Client: A phenylalanine sits on a strand of my target, a CRM domain-containing protein from Leptotrichiaceae. How does my nanobody meet the site around it?

Target: MNSKERNFLRKRAHGLEPVVRVGKEGLTDMVIESIKSYIEKNELMKVKLLQNSLEDVNIELINEIETKAKCFFVGSVGKVMIFFKEKRDKNKLGEITKEFIEFKKKWREINE

Starting nanobody: EVQLVESGGGLVQAGGSLRLSCVASGIIIEDHWLAWYRQPPGNERDWVATIIDDELYYADSVKGRFTVSRDNAKNTLYLQMNSLEPEDTATYYCWDRDSRIWGQGTLVTVSS

Structure prediction before any mutation:
Amino acid sequence: MNSKERNFLRKRAHGLEPVVRVGKEGLTDMVIESIKSYIEKNELMKVKLLQNSLEDVNIELINEIETKAKCFFVGSVGKVMIFFKEKRDKNKLGEITKEFIEFKKKWREINE
Amino acid sequence: EVQLVESGGGLVQAGGSLRLSCVASGIIIEDHWLAWYRQPPGNERDWVATIIDDELYYADSVKGRFTVSRDNAKNTLYLQMNSLEPEDTATYYCWDRDSRIWGQGTLVTVSS
């Protein structure tokens, strides 16, 4: 996923509310499962580190979420991280996945 | 094909400075998730710094001393290393997460 693709998804994430929050207990199995379950259905989500979290947004945290919840980091603002996962069910493509596929096609055509 | 070529390593006295370069071909570095890693002699490869879009991340051991940047016109990633310590002695590698390609490395030796 390149910078232009991440920027497209960040713009699409504008106005979304954080749906999973990470507190002082960190990335518990329950938190990871919540992220994994939500993003599988909804494609794009915000995850917020609470003020009582022991850490700020960092590369280890980003990599752990990506690996365990099988999603892609899109960007962050302060303590809020944005993640994306394409919906793979061709019969139930989400609106965001459709828009992202069309964005990638349009970008390829312009640059090829 | 994607290639990353590091340069700028050498022997420097403690307290000194070096700037490493990573020249990229086959990618547009502005669009990529790029990182510096280092491998001290006889040790595992450690993360140093990352640049994703406009976001910069640093390992605690180098924060305040090292700066990652890029020059998009030259398609080059930089690592400015200041206040060097003997513990900074390592082979430094450029890494592109999006293509999974490593550079060949450049050796930095910091003498006391």

Consultant: That is the target's F73, and the binder's W33 and I52 rest against it. Nearby, the binder's W47, T50 and Y57 gather around the target's I59. Charged contacts flank this patch: the binder's D53 pairs with the target's R6 and R10, and its R97 with the target's E66. All structures and binding outcomes here are computed, not measured. Numbering runs sequentially along each chain, without an antibody scheme.

Client: Could Y57F/D98N weaken the interaction?

Consultant: Unlikely; it is predicted to strengthen it, so this becomes the working design. In CDR2, F57 gives up tyrosine's hydrogen bond to the target's S76 but still lies against V57, N58, I59 and I62, a largely nonpolar surface suited to a plain ring. In CDR3, D98 only grazes the target's M1 and R6, whereas N98 hydrogen-bonds to the M1 backbone. The binder's W33 also reaches the target's E66. This pair alone cannot show which edit helps.

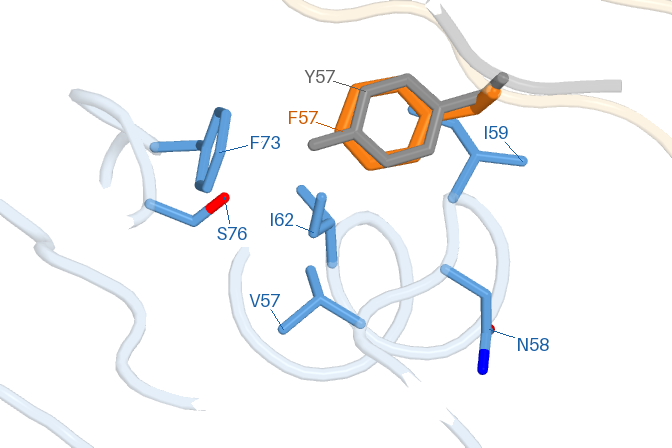
Y57F beside the target's V57, I59, I62 and S76, with the old side chain gray, the new one orange and target residues blue. Dashes in these pictures mark polar contacts in a single prediction; the text counts only contacts that most of the models share.

Client: Is D31H/I52W expected to keep, gain or lose binding?

Consultant: It is likely to lose a great deal, and no reliable bound structure emerges. In the working design, D31 in CDR1 touches the target's N2 and S3 and uses its backbone to hydrogen-bond with S3 and R6. I52 in CDR2 fits against the target's R6 and F73. Both replacements are bulkier and may crowd the site, though either could be responsible.

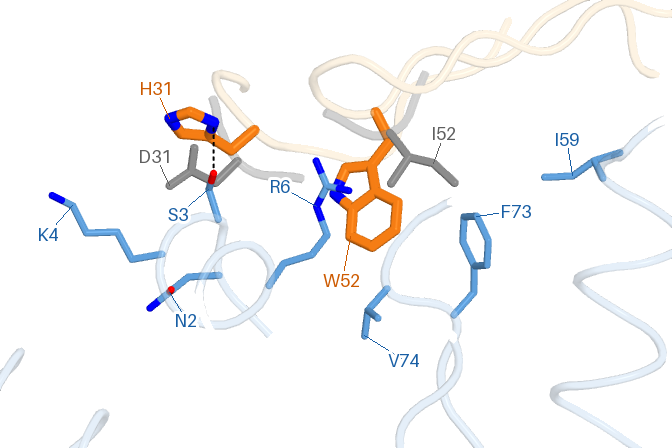
D31H/I52W near the target's N2, S3, R6 and F73.

Client: Predict the consequence of D31F/D53G for target engagement.

Consultant: Probably weaker engagement. F31 keeps contact with the target's N2 but loses the hydrogen bonds to S3 and R6. In CDR2, glycine cannot replace the salt bridges from D53 to the target's two arginines. New contacts from the binder's E30 and W33 apparently fail to make up for these and other losses.

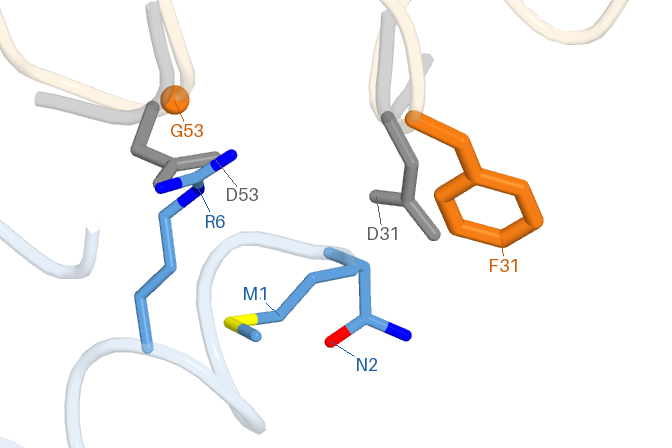
D31F/D53G near the target's M1, N2 and R6, with the old binder laid onto the new pose.

Client: Would R97L outcompete the working design?

Consultant: No, it would plausibly lose by a wide margin. R97 in CDR3 forms a salt bridge with E66 on a target helix. Leucine is shorter and uncharged, and the variant has no dependable pose, which suggests that this charge pair helps hold the binder in place.

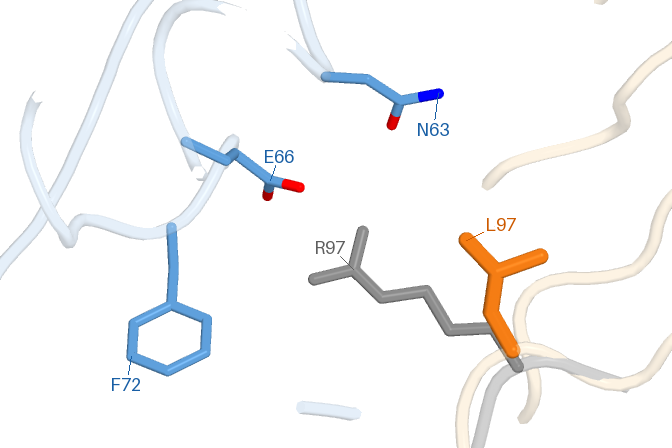
R97L laid onto the earlier design's pose, near the target's N63, E66 and F72.

Client: Give me a call on T50Y: keep, cut or indifferent?

Consultant: Cut; predicted binding worsens sharply. T50 in CDR2 sits against the target's I59, and with tyrosine the binder finds no convincing placement. I infer that the space suits a small side chain and cannot take a ring.

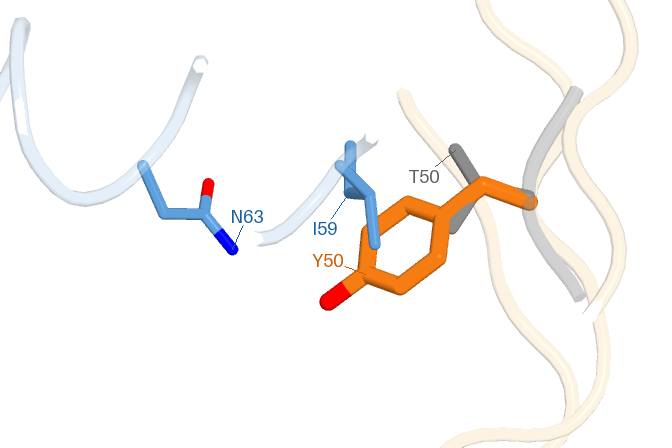
T50Y beside the target's I59 and N63.

Client: Does D31Q/T50I make this a weaker binder?

Consultant: Yes, a much weaker one in the prediction, with no trustworthy complex to inspect. Glutamine lengthens and neutralizes the residue facing the target's N2 and S3, while isoleucine adds bulk against its I59. Either could disturb a close fit.

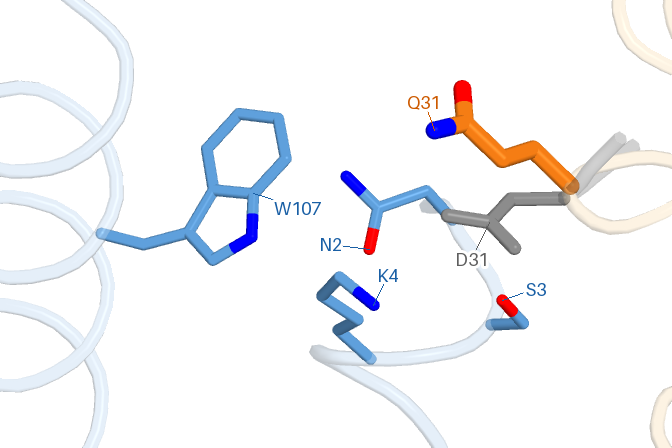
D31Q near the target's N2, S3 and K4.

Client: Could D31S/F57A weaken the interaction?

Consultant: Yes, it likely weakens it greatly, and the binding mode becomes uncertain. Alanine removes the ring covering the target's V57, N58, I59 and I62, while serine removes the acid beside its N2 and S3. Losing that much nonpolar contact is a plausible cause, but the effects cannot be separated.

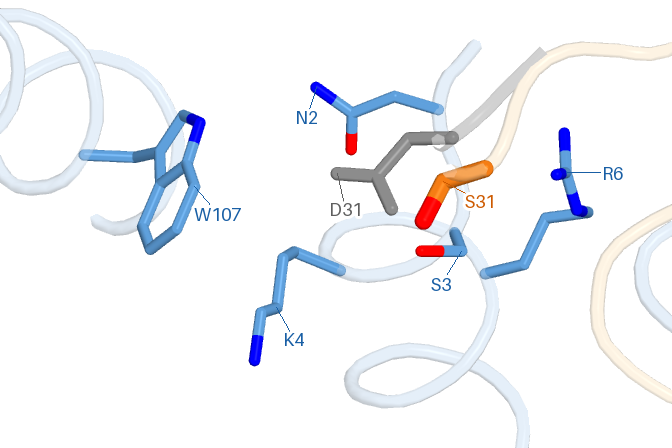
D31S laid onto the earlier design's pose, near the target's N2, S3, K4 and R6.

Client: Should I expect F57L to keep, gain or lose binding?

Consultant: Expect it to lose binding. Leucine retains only the target's V57 from the stretch that phenylalanine covers. The binder's W47 picks up the target's N58 and its K63 pairs with the target's D56, but the W33 contact with E66 and the N98 bond to M1 disappear. Being hydrophobic seems insufficient here; the ring's breadth probably matters.

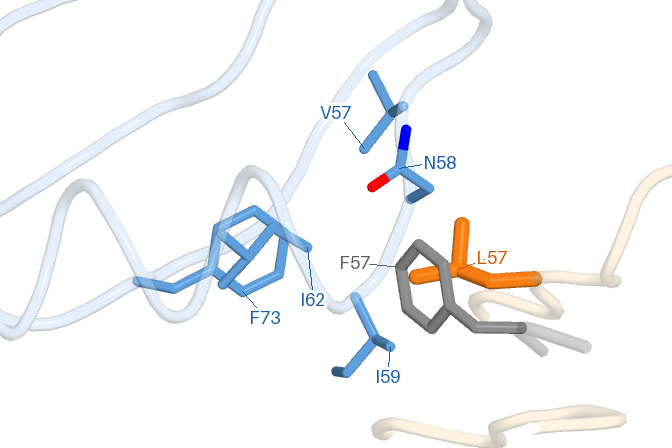
F57L beside the target's V57, N58, I59 and I62.

Client: What would R97P do to target engagement?

Consultant: Probably make it far weaker, with no credible docked structure. Proline cannot form the salt bridge to the target's E66, and it may also distort CDR3. Since leucine fares poorly too, the missing arginine is the simpler explanation.

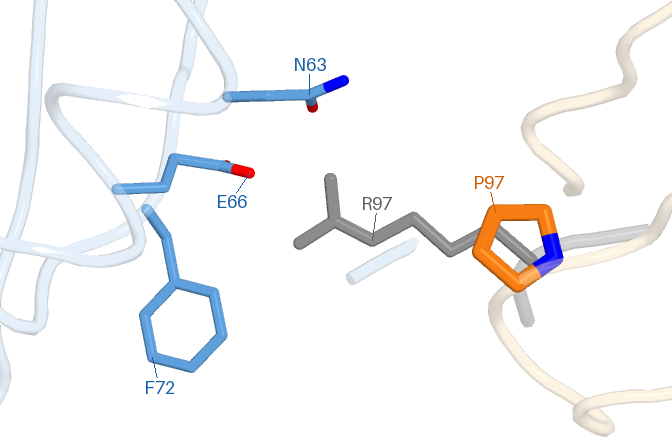
R97P laid onto the earlier design's pose, near the target's N63, E66 and F72.

Client: Would H32N beat the working design for the target?

Consultant: Yes, plausibly it would, and H32N is carried forward. Histidine and asparagine at this CDR1 position both merely brush the target's R6, so the contacts do not explain the predicted gain. An effect on the loop's own shape is possible.

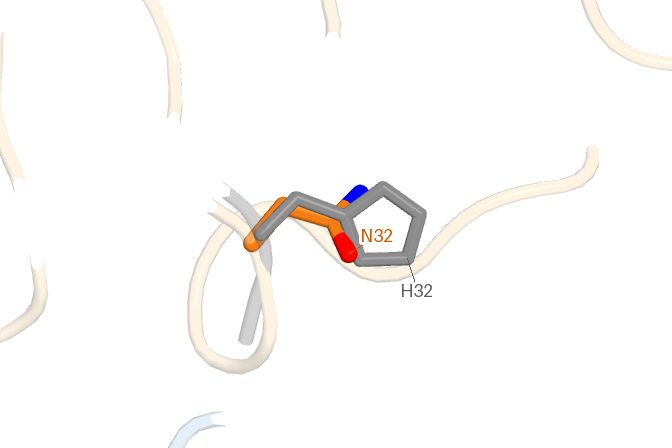
H32N, with no target residue close enough to be drawn.

Client: Keep, cut or indifferent on F57Y?

Consultant: Cut; computed binding worsens markedly. Tyrosine covers the same target residues as phenylalanine and restores the hydrogen bond to S76, while the binder's E55 stops packing against that serine. The hydroxyl may cost more to bury than its bond repays. Because this edit stands alone, it also suggests that Y57F contributes to the first design's gain.

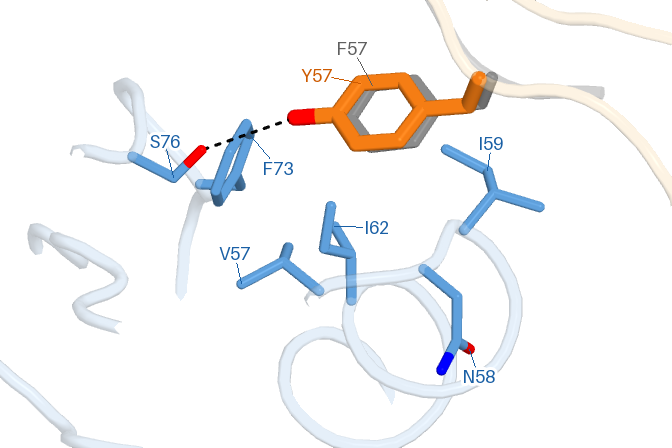
F57Y beside the target's V57, I59, I62 and S76.

Client: Does T50I by itself make a weaker binder?

Consultant: Yes, it is predicted to be far weaker. Isoleucine touches the target's I59 just as threonine does, but the binder's W33 loses contact with the target's F73. The extra bulk may push neighboring surfaces apart, so a greasier side chain need not help even opposite a hydrophobic partner.

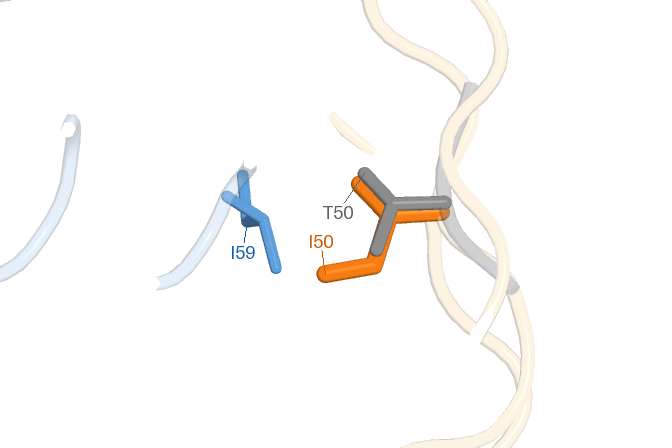
T50I beside the target's I59.

Client: Could W33F/E55L weaken the interaction?

Consultant: Unlikely; it should strengthen it according to the prediction, and both edits join the working design. In CDR1, W33 touches the target's I59, E66 and F73, whereas the smaller F33 settles against R6 and F73. In CDR2, L55 keeps glutamate's contacts with the target's F73 and G75 but drops those with S76, hydrogen bonds included. The binder's D31 rearranges its bonding to S3, and its I52 leaves R6. A more nonpolar surround may suit F73, though neither edit can claim the gain alone.

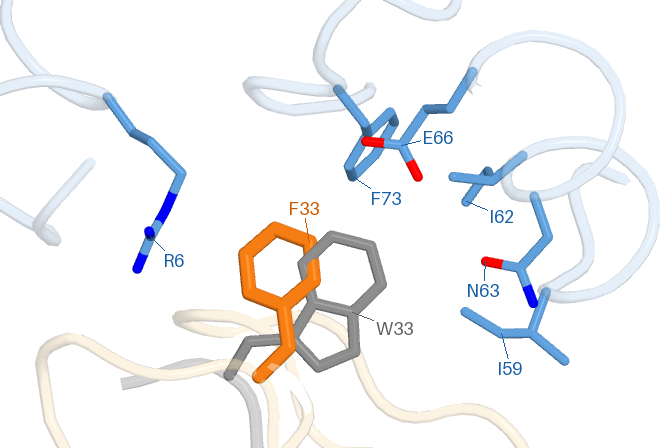
W33F near the target's R6, I59, E66 and F73.

Client: Is D53N/F57N likely to keep, gain or lose binding?

Consultant: Likely to lose it heavily, leaving no well-defined pose. N53 resembles aspartate in shape but lacks the charge that pairs with the target's R6 and R10. N57 puts a small polar group where a ring covers the target's I59 and I62. Either change could account for the drop.

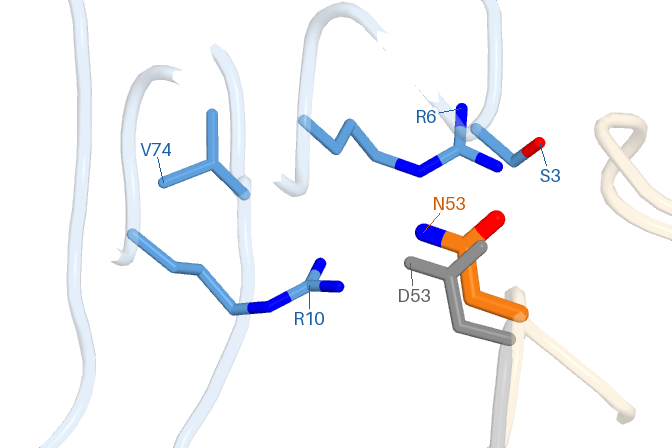
D53N laid onto the earlier design's pose, near the target's S3, R6 and R10.

Client: Predict how T50L/R97P affects engagement.

Consultant: Probably far weaker engagement, and the complex cannot be placed with confidence. Leucine enlarges the residue against the target's I59, and proline removes the partner for its E66. R97P alone is already very unfavorable in an earlier design, so this says little about leucine itself.

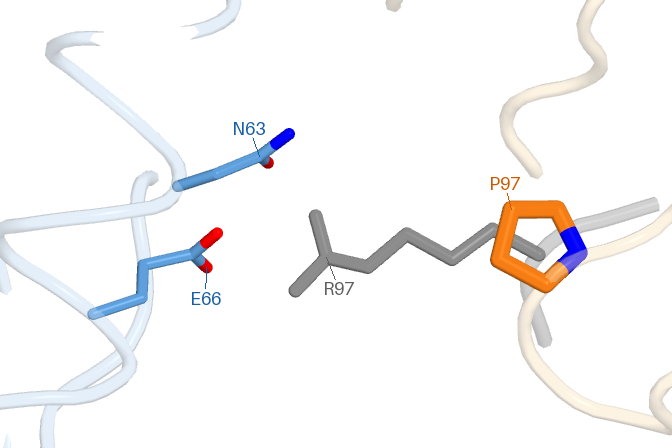
R97P laid onto the earlier design's pose, near the target's N63 and E66.

Client: Would E30D outcompete the working design?

Consultant: No, it would plausibly fall far behind. Both acids at this CDR1 position only skim the target's S3 and R6, but the neighboring D31 loses its backbone hydrogen bond to R6. The shorter side chain may shift the loop, although that one bond hardly explains so large a predicted loss.

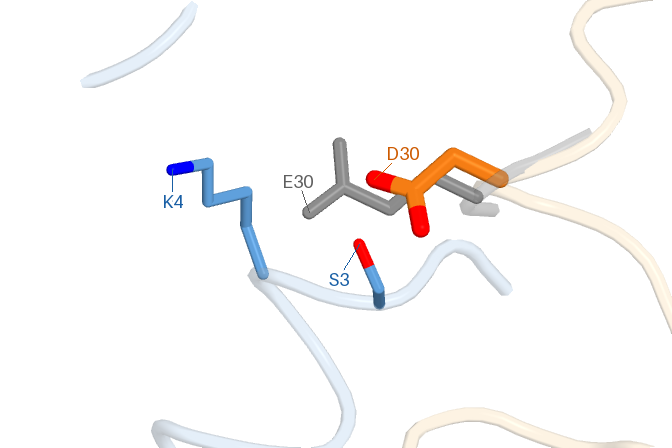
E30D near the target's S3 and K4.

Client: What is your call on D31E/N98L?

Consultant: Cut; modelled binding worsens greatly, and no pose is reliable. In the working design, D31 touches the target's N2 and hydrogen-bonds to S3 and R6, while N98 no longer has a consistent target contact. Glutamate keeps the charge but may be too long for that network. Leucine could instead be upsetting CDR3.

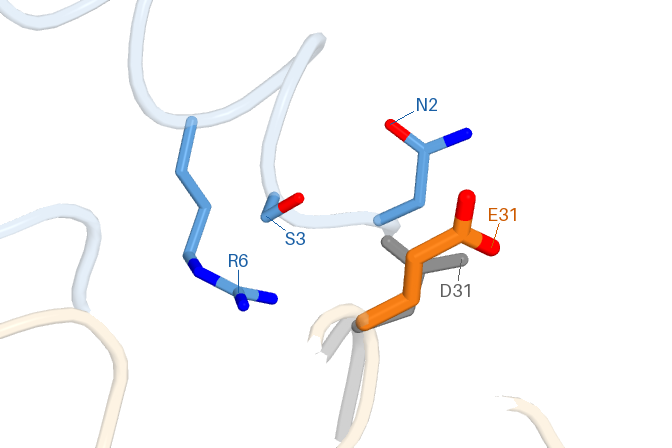
D31E laid onto the earlier design's pose, near the target's N2, S3 and R6.

Client: Does E30H/F33E make this a weaker binder?

Consultant: Yes, a weaker one by prediction. H30 hardly reaches the target's S3, and E33 makes no lasting contact where phenylalanine lies against R6 and F73. The binder's D31 gains a salt bridge to the target's K4 but loses N2 and changes its bonding to S3, while I52 regains R6. Swapping the ring beside F73 for a charge is a likely cost, though H30 may contribute.

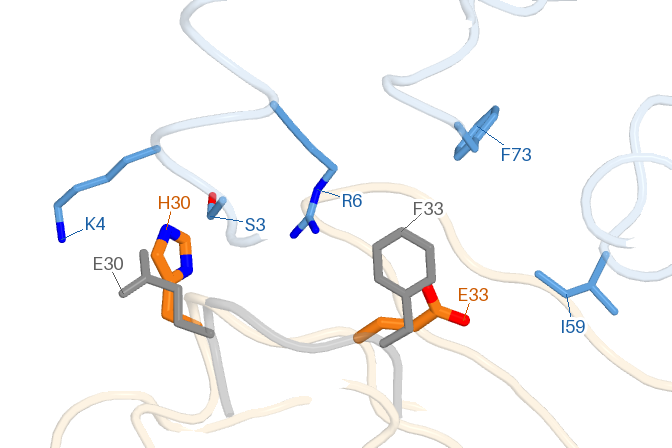
E30H/F33E near the target's S3, K4, R6 and F73.

Client: Which design comes out best overall?

Consultant: The one carrying H32N/W33F/E55L/Y57F/D98N. It is predicted to bind far better than the start, with moderate confidence in the modelled interface.

Final nanobody: EVQLVESGGGLVQAGGSLRLSCVASGIIIEDNFLAWYRQPPGNERDWVATIIDDLLFYADSVKGRFTVSRDNAKNTLYLQMNSLEPEDTATYYCWDRNSRIWGQGTLVTVSS

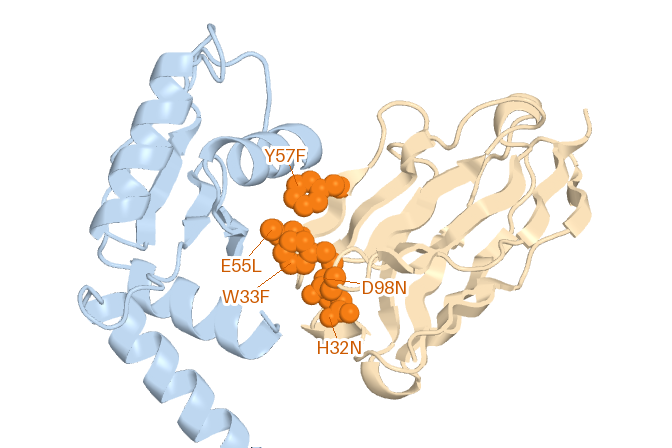
The whole final complex, with the target pale blue, the binder pale orange and side chains that differ from the start as orange spheres.

Client: What does this target want from a binder?

Consultant: The predictions favor a close-fitting nonpolar center with matched charges on either side. The binder's F33, I52 and L55 surround the target's F73, while its W47, T50 and F57 cover the target's I59. Position 57 does best with phenylalanine, ahead of both leucine and tyrosine, and position 50 with the small threonine.

At the edges, they favor the binder's R97 opposite the target's E66, its D53 opposite R6 and R10, and its D31 against N2 and S3. The case for D31, I52 and D53 is less direct, since each changes only alongside another edit. In CDR1, glutamate at 30 and asparagine at 32 are preferred despite minimal contact.

They argue against added bulk at 50, a smaller side chain or a hydroxyl at 57, shortening the acid at 30, and giving up either charge pairing. An extra hydrogen bond to the target's S76 is not, on these predictions, worth putting a polar group on the ring at 57.